# Nanobody design against a Eubacteriales stress responsive A/B barrel domain

The target was the stress responsive A/B barrel domain from Eubacteriales: MIRHISIFFIKEEMKSKLPELLETLKTCTENVNVTSYMTGTDCMPRPAEKVPGLPEFGDMVQVIDFVDRKEAEQYPTHPAHQKLMQEIGYAVDKVVAIDVEG

Starting nanobody, numbered sequentially along the chain: QVQLVESGGGLVQAGGSLRLSCAASGYTINVYVMGWYRQAPGKERELVAGIDWDGGDTYYADSVKGRFTISRDNAKNTVYLQMNSLKPEDTAVYYCAAIDYFMRGYRYWGQGTQVTVSS

Here is the predicted structure of the unmutated complex.
């Protein structure tokens, strides 16, 4: 099993659209046969003032569990993923990701 | 998936110029970082130039800095590589790639266009 974790950082001017962006993220797996799929938004309060050394806080997460490396390597070409890119890509500032084998 | 078609390659004398185009279809390219890669015979494919989705940041390999310019026209769904002061060492097949930030930089490749620089 490969667990793919993507953390999305949303452009400041687009953060008011987070509920819509999350809904799109949730619905894109309807056409993908993966072991599991989880999404969510950052739910804890952030520090009111900047302090040196604070982590960056992502806005939205996608977790995809693939059966194996082959499924993970093929996923970028899946139409559902391509649709997700087209629908939310304009709003994304940065993505941070890690893939772990369990 | 995004489909990419390169054009503008050919034979040119050293010191000359060529402009490569990469026309995209199926999906709009404004959500991808776009790159030009090249592969000379017997060598690995290497990144030559890259440009972010809105054109704000660009990257160039040291071997082409000051000679090559990448640009994009999202309205025409097209990416360009202006190649000036060409050298025989620039001879390669040039590939356009759409780079998927969501999936670890997965690259959707074009078929390539041959550039040959004669001395």
């Amino acid at each position: 099993m490969i667990r793919h974790i993507s953390i999305f950082f949303i452009k400041e001017e687009m953060k008011s659209k987070l509920p819509e962006l999350l809904e799109t993220l949730k619905t894109c797996t309807e056409n993908v046969n993966v072991t599991s799929y989880m999404t969510g938004t950052d739910c804890m309060p952030r520090p009111a003032e900047k302090v040196p050394g604070l982590p960056e806080f992502g806005d939205m997460v996608q977790v995809i569990d693939f059966v194996d490396r082959k499924e993970a390597e093929q996923y970028p070409t899946h139409p559902a993923h391509q649709k997700l890119m087209q629908e939310i890509g304009y709003a994304v500032d940065k993505v941070v990701a890690i893939d772990v084998e369990g | 998936q995004v489909q990419l078609v390169e054009s503008g390659g050919g034979l040119v004398q050293a010191g000359g110029s060529l402009r490569l185009s990469c026309a995209a279809s199926g999906y709009t390219i404004n959500v991808y970082v776009m790159g030009w890669y090249r592969q000379a015979p017997g060598k690995e494919r290497e990144l030559v130039a890259g440009i972010d989705w809105d054109g704000g940041d660009t990257y160039y390999a040291d071997s082409v800095k000051g000679r090559f310019t990448i640009s994009r026209d999202n309205a025409k769904n097209t990416v360009y590589l202006q190649m000036n002061s060409l050298k025989p060492e620039d001879t390669a097949v040039y590939y356009c790639a759409a780079i998927d930030y969501f999936m670890r930089g997965y690259r959707y490749w074009g078929q390539g266009t041959q550039v040959t620089v004669s001395s």

All structures and effects on binding described here were predicted computationally rather than measured.

## 1. V31P, D100M, R104I and Y106R

The first mutant combined V31P in CDR1 with D100M, R104I and Y106R in CDR3. Predicted affinity worsened sharply against the starting design, which remained the reference. Originally, binder V31 lay against target M85, Q86 and G89, binder D100 hydrogen-bonded to target H81, binder R104 formed a salt bridge with target D99, and binder Y106 covered target P76 and T77. The mutant could not be placed reliably, and no single replacement could be blamed.

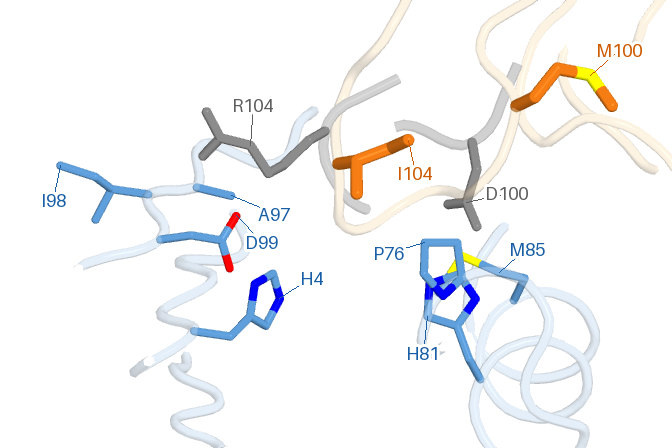
R104I and D100M near target H81, M85 and D99, with old side chains gray, new ones orange and target residues blue. In every panel, a dashed line is a polar contact in that particular model; the text goes by what most predictions agree on, which may be fewer bonds.

## 2. V31P and M103W

For binding the target, V31P with M103W was predicted to be beneficial, and this mutant became the reference. Of the valine's contacts, the proline kept only target M85. The tryptophan retained the methionine's contacts with target H4, Y75, P76 and H81 and also reached I64 and F66. Its larger ring may have filled this partly aromatic pocket better, although neither replacement was tested alone.

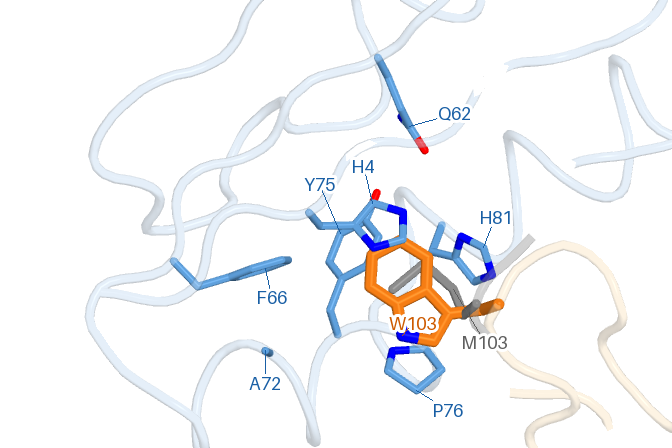
M103W among target H4, F66, Y75, P76 and H81.

## 3. Y27R

Engineered into the reference, Y27R in CDR1 loosened predicted binding and was dropped. The tyrosine had rested against target Q82 and Q86, which the arginine only grazed, and binder W103 lost contact with target I64 and H81. A ring probably suited these uncharged amides better than a flexible, charged chain.

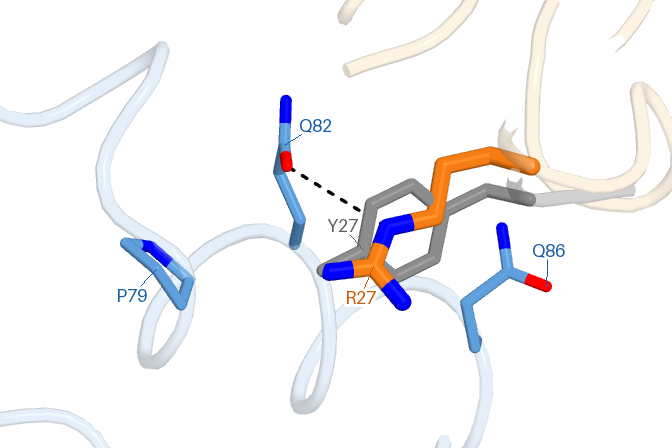
Y27R beside target P79, Q82 and Q86.

## 4. W103M and R104S

With W103M and R104S in CDR3, computed affinity fell steeply, so the reference stood. No dependable binding arrangement emerged. The mutant gave up both the tryptophan's reach to target I64 and F66 and the arginine's salt bridge with target D99. Methionine had been accommodated in the starting design, which made the short, uncharged serine the likelier cause.

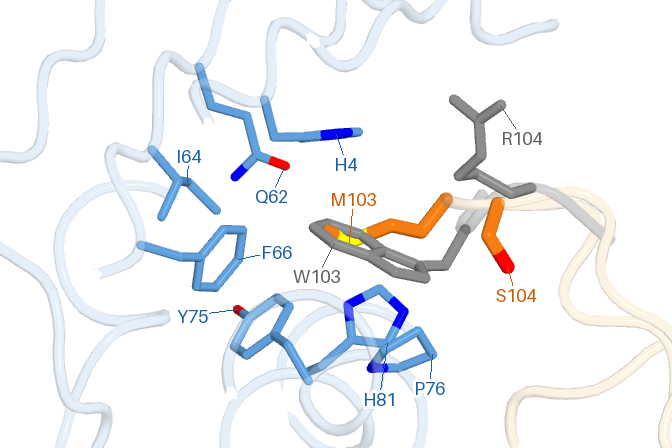
W103M and R104S with target H4, I64, F66, Y75 and H81.

## 5. F102I

As far as modelled binding went, F102I in CDR3 was beneficial and was carried forward. The isoleucine kept contact with target M85, V92 and V95 and exchanged target G89 for F8, while binder P31 picked up target G89. A compact, branched side chain appeared to fit this hydrophobic patch better than an aromatic ring.

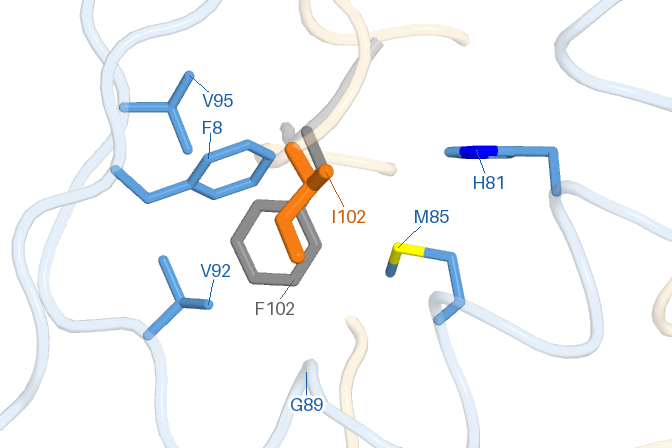
F102I among target F8, M85, G89, V92 and V95.

## 6. Y101T

Introducing Y101T into CDR3 roughly preserved predicted binding, and the reference was left unchanged. The tyrosine had hydrogen-bonded to the backbone of target G89 and leaned on target V92, whereas the threonine merely brushed target V95. The tyrosine's interactions apparently added little overall, as can happen when a hydrogen bond only replaces one made with water.

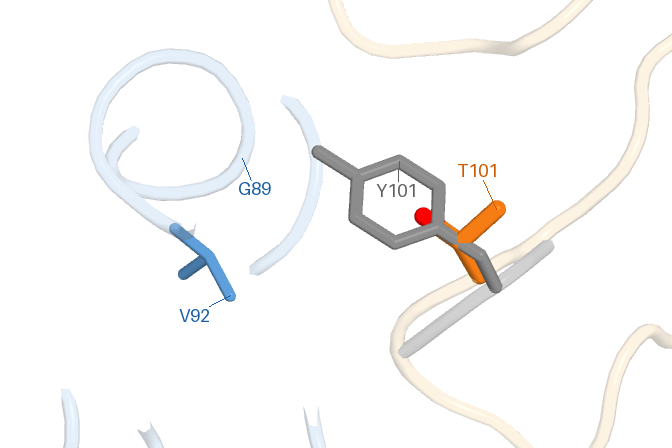
Y101T beside target G89 and V92.

## 7. I102W and Y108H

This mutant paired I102W with Y108H in CDR3. Predicted affinity worsened, and neither was kept. The tryptophan added target H81, L84, I88 and G89 to the isoleucine's contacts. The histidine touched target T77 but lacked the tyrosine's hydrogen bonds to target Q82 and the P76 backbone, and binder Y27 lost target Q82 and Q86. The missing bonds, or displacement by the bulky tryptophan, could have outweighed the wider hydrophobic contact.

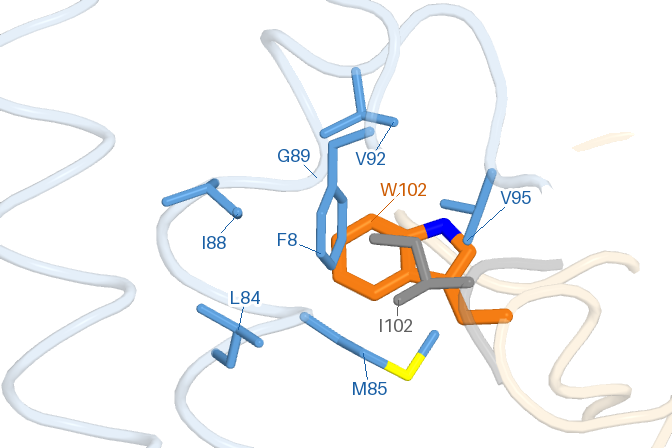
I102W among target F8, L84, M85, I88, V92 and V95.

## 8. R104P

For predicted binding, R104P in CDR3 was highly detrimental and was discarded. The proline touched target V95 but could not replace the salt bridge with target D99. Binder Y32 also lost its hydrogen bond to target Q82. The result suggested that the charge pair mattered, though proline's constrained backbone may also have distorted the loop.

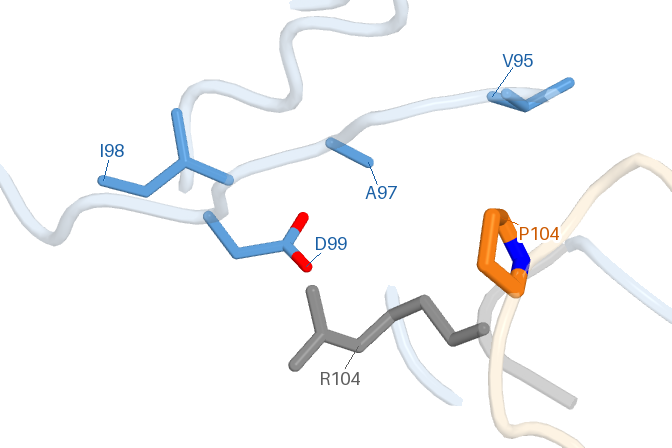
R104P near target V95, A97, I98 and D99.

## 9. Y106Q

Placed in CDR3 of the reference, Y106Q greatly loosened modelled binding and was not retained. The tyrosine had lain over target P76 and T77, while the glutamine found no lasting partner. Contacts shifted in CDR1 too, where the backbone of binder T28 lost its hydrogen bond to target Q86. Aromatic rings stack well against proline, and this one may have helped orient the whole nanobody.

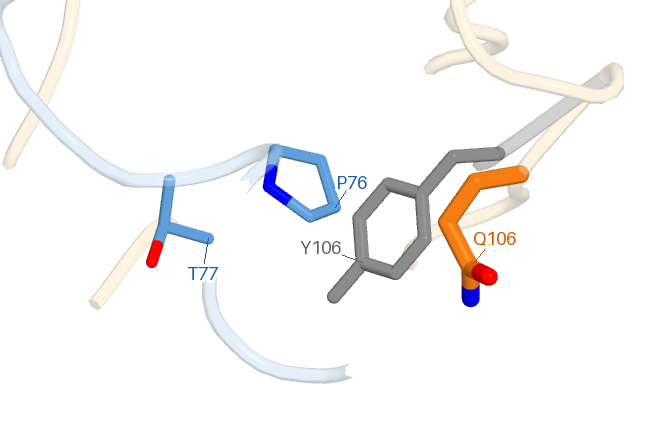
Y106Q beside target P76 and T77.

## 10. Y27H, T28K, W53P and Y101T

Y27H and T28K in CDR1 were combined with W53P in CDR2 and Y101T in CDR3. Computed affinity improved, making this mutant the reference. The histidine kept contact with target Q86 but not Q82, which binder framework residue Q1 now touched. The lysine preserved the backbone hydrogen bond to target Q86 but lost the threonine's side-chain bond. The proline gave up the tryptophan's contact with target K11, and binder T101 again only skimmed target V95. These changes, mostly losses, did not explain the gain, and no one replacement could be credited.

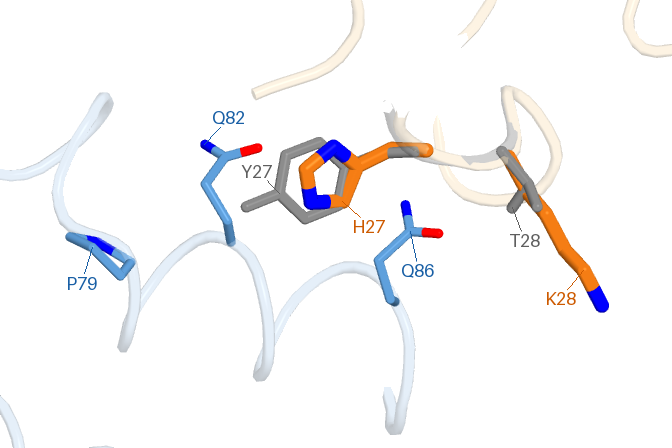
Y27H and T28K near target P79, Q82 and Q86.

## 11. H27Y and I102F

In terms of expected binding, the reversions H27Y and I102F were together detrimental, and the reference stood. The tyrosine regained target Q82, and the phenylalanine added target L84, I88 and G89. Meanwhile, binder Q1 lost target Q82 and binder P31 lost target G89. The outcome agreed with the preference for isoleucine in mutant 5, although the tyrosine may have contributed.

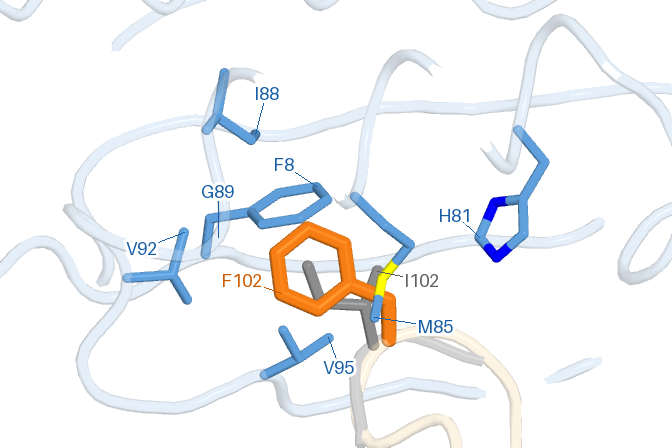
I102F among target F8, M85, I88, G89, V92 and V95.

## 12. P31R

Built into CDR1, P31R weakened predicted binding severely and was dropped. The arginine kept the proline's contacts with target M85 and G89, added Q86 and Y90, and hydrogen-bonded to the Q86 backbone. Binder I102, however, lost target V95. The contacts alone did not account for so large a decline; partly burying a charge next to the hydrophobic patch may have been costly.

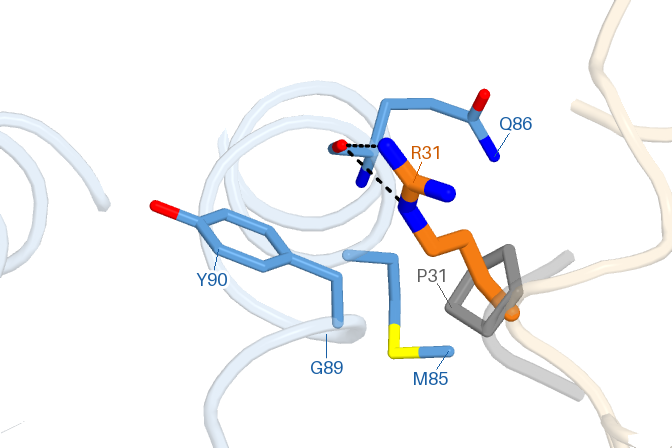
P31R beside target M85, Q86, G89 and Y90.

## 13. Y32L, I102V, R104E and Y108W

This mutant carried Y32L in CDR1 and I102V, R104E and Y108W in CDR3. Predicted affinity worsened greatly, and none was kept. No credible complex was obtained. Both tyrosines had hydrogen-bonded to target Q82, valine offered less surface to the patch around target F8, and glutamate put a negative charge where arginine had paired with target D99. Repulsion was plausible but could not be separated from the other effects.

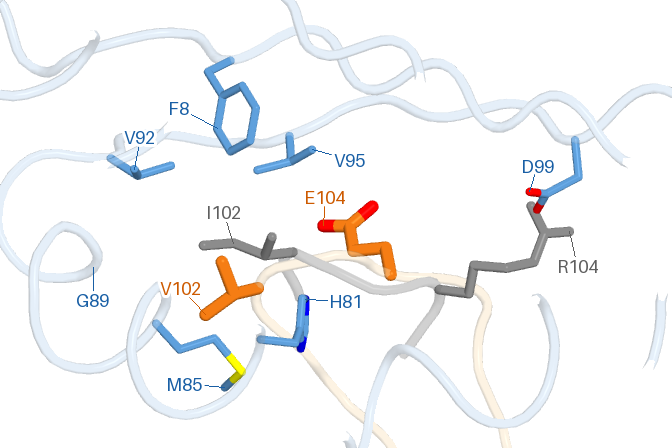
I102V and R104E with target F8, M85, V92, V95 and D99.

## 14. Y32S and D100E

For modelled binding, Y32S with D100E was strongly detrimental, leaving the reference in place. Binder Y32 and D100 had hydrogen-bonded to target Q82 and H81, respectively, and both had touched target M85. The mutant's position on the target was uncertain. Serine may have been too short for its role, or glutamate too long despite keeping the charge.

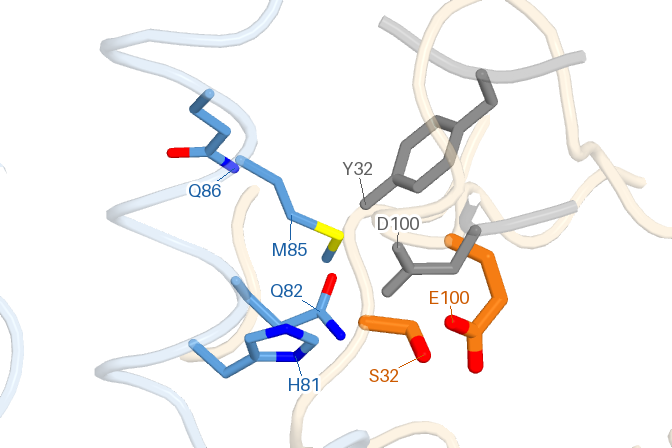
D100E and Y32S near target H81, Q82, M85 and Q86.

## 15. D100M

Engineered alone into the reference, D100M drastically loosened predicted binding and was rejected. No reliable complex was found. Methionine could not supply the carboxylate available for the hydrogen bond to target H81, suggesting that this polar contact anchored CDR3. This replacement could therefore have been enough to account for the decline in mutant 1.

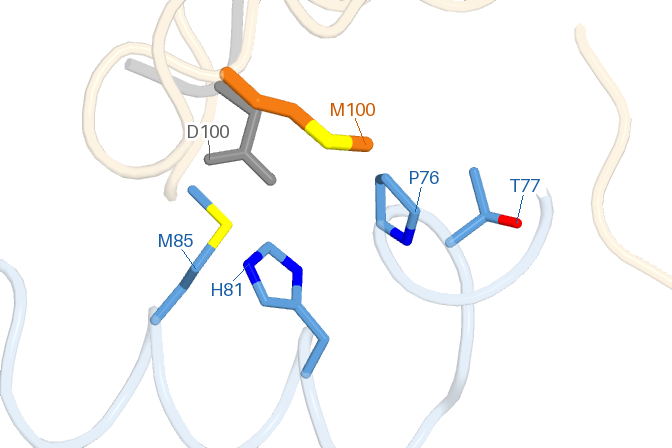
D100M near target P76, T77, H81 and M85.

## 16. H27L, P31F, Y32S and Y106M

With H27L, P31F and Y32S in CDR1 and Y106M in CDR3, computed affinity dropped sharply, and the reference was retained. The mutant could not be positioned with confidence. It altered the side chains facing target Q86, M85, G89 and Q82 and removed the ring over target P76 and T77. Losing that ring had been costly in mutant 9, but any of these replacements might have contributed.

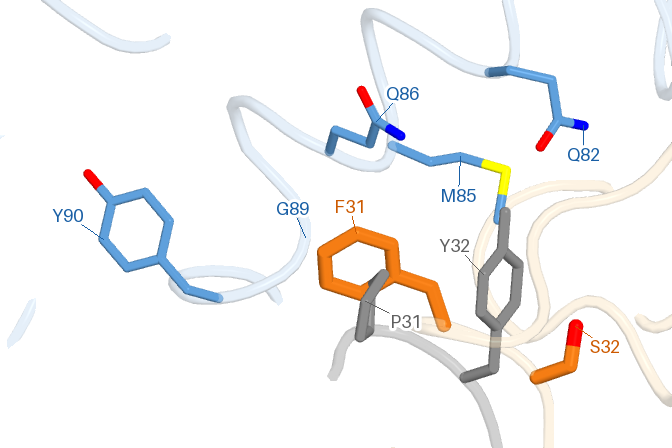
P31F and Y32S beside target Q82, M85, Q86, G89 and Y90.

## 17. T101D

As far as predicted binding went, T101D in CDR3 was detrimental and was not adopted. Both side chains made only glancing contact with target V95, so the contacts offered no explanation. An extra negative charge next to binder D100 may have been unfavorable for the loop.

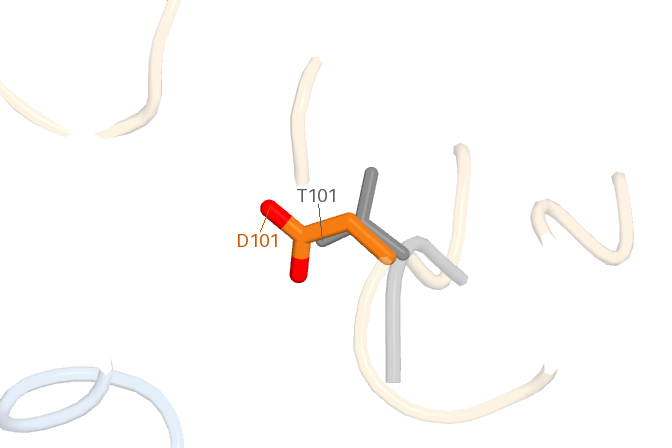
T101D, with no target residue close enough to be drawn.

## The best design and what the predictions favored

Mutant 10 was the best design overall, with a confidently modelled interface and far better predicted binding than the start. It carried Y27H, T28K, V31P, W53P, Y101T, F102I and M103W.

Final sequence: QVQLVESGGGLVQAGGSLRLSCAASGHKINPYVMGWYRQAPGKERELVAGIDPDGGDTYYADSVKGRFTISRDNAKNTVYLQMNSLKPEDTAVYYCAAIDTIWRGYRYWGQGTQVTVSS

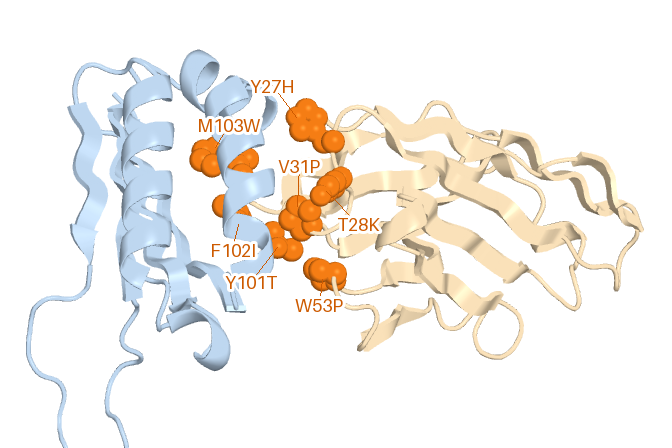
The final complex, with the target pale blue, the binder pale orange and side chains that differ from the start as orange spheres.

The predictions favored an interface carried mainly by CDR3, with hydrophobic contacts flanked by specific polar ones. Binder position 102 did best with isoleucine against target F8, M85, V92 and V95. Tryptophan at 103, gained together with proline at 31, sat against target H4, F66, Y75 and P76. Single replacements supported keeping aspartate at 100 for target H81, arginine at 104 for target D99, and an aromatic ring at 106 for target P76 and T77.

Evidence for the binder tyrosines at 32 and 108, both hydrogen-bonded to target Q82, came only from combined replacements. In CDR1, the favored design also placed histidine at 27 and the backbone of 28 against target Q86, and the compact proline at 31 against target M85 and G89.

The predictions argued against arginine at binder positions 27 or 31, aspartate at 101, methionine at 100, proline at 104 and glutamine at 106. They also gave no support to adding bulk simply to gain contacts: mutants with larger side chains at 31 or 102 could touch more of the target and still be predicted to bind less well.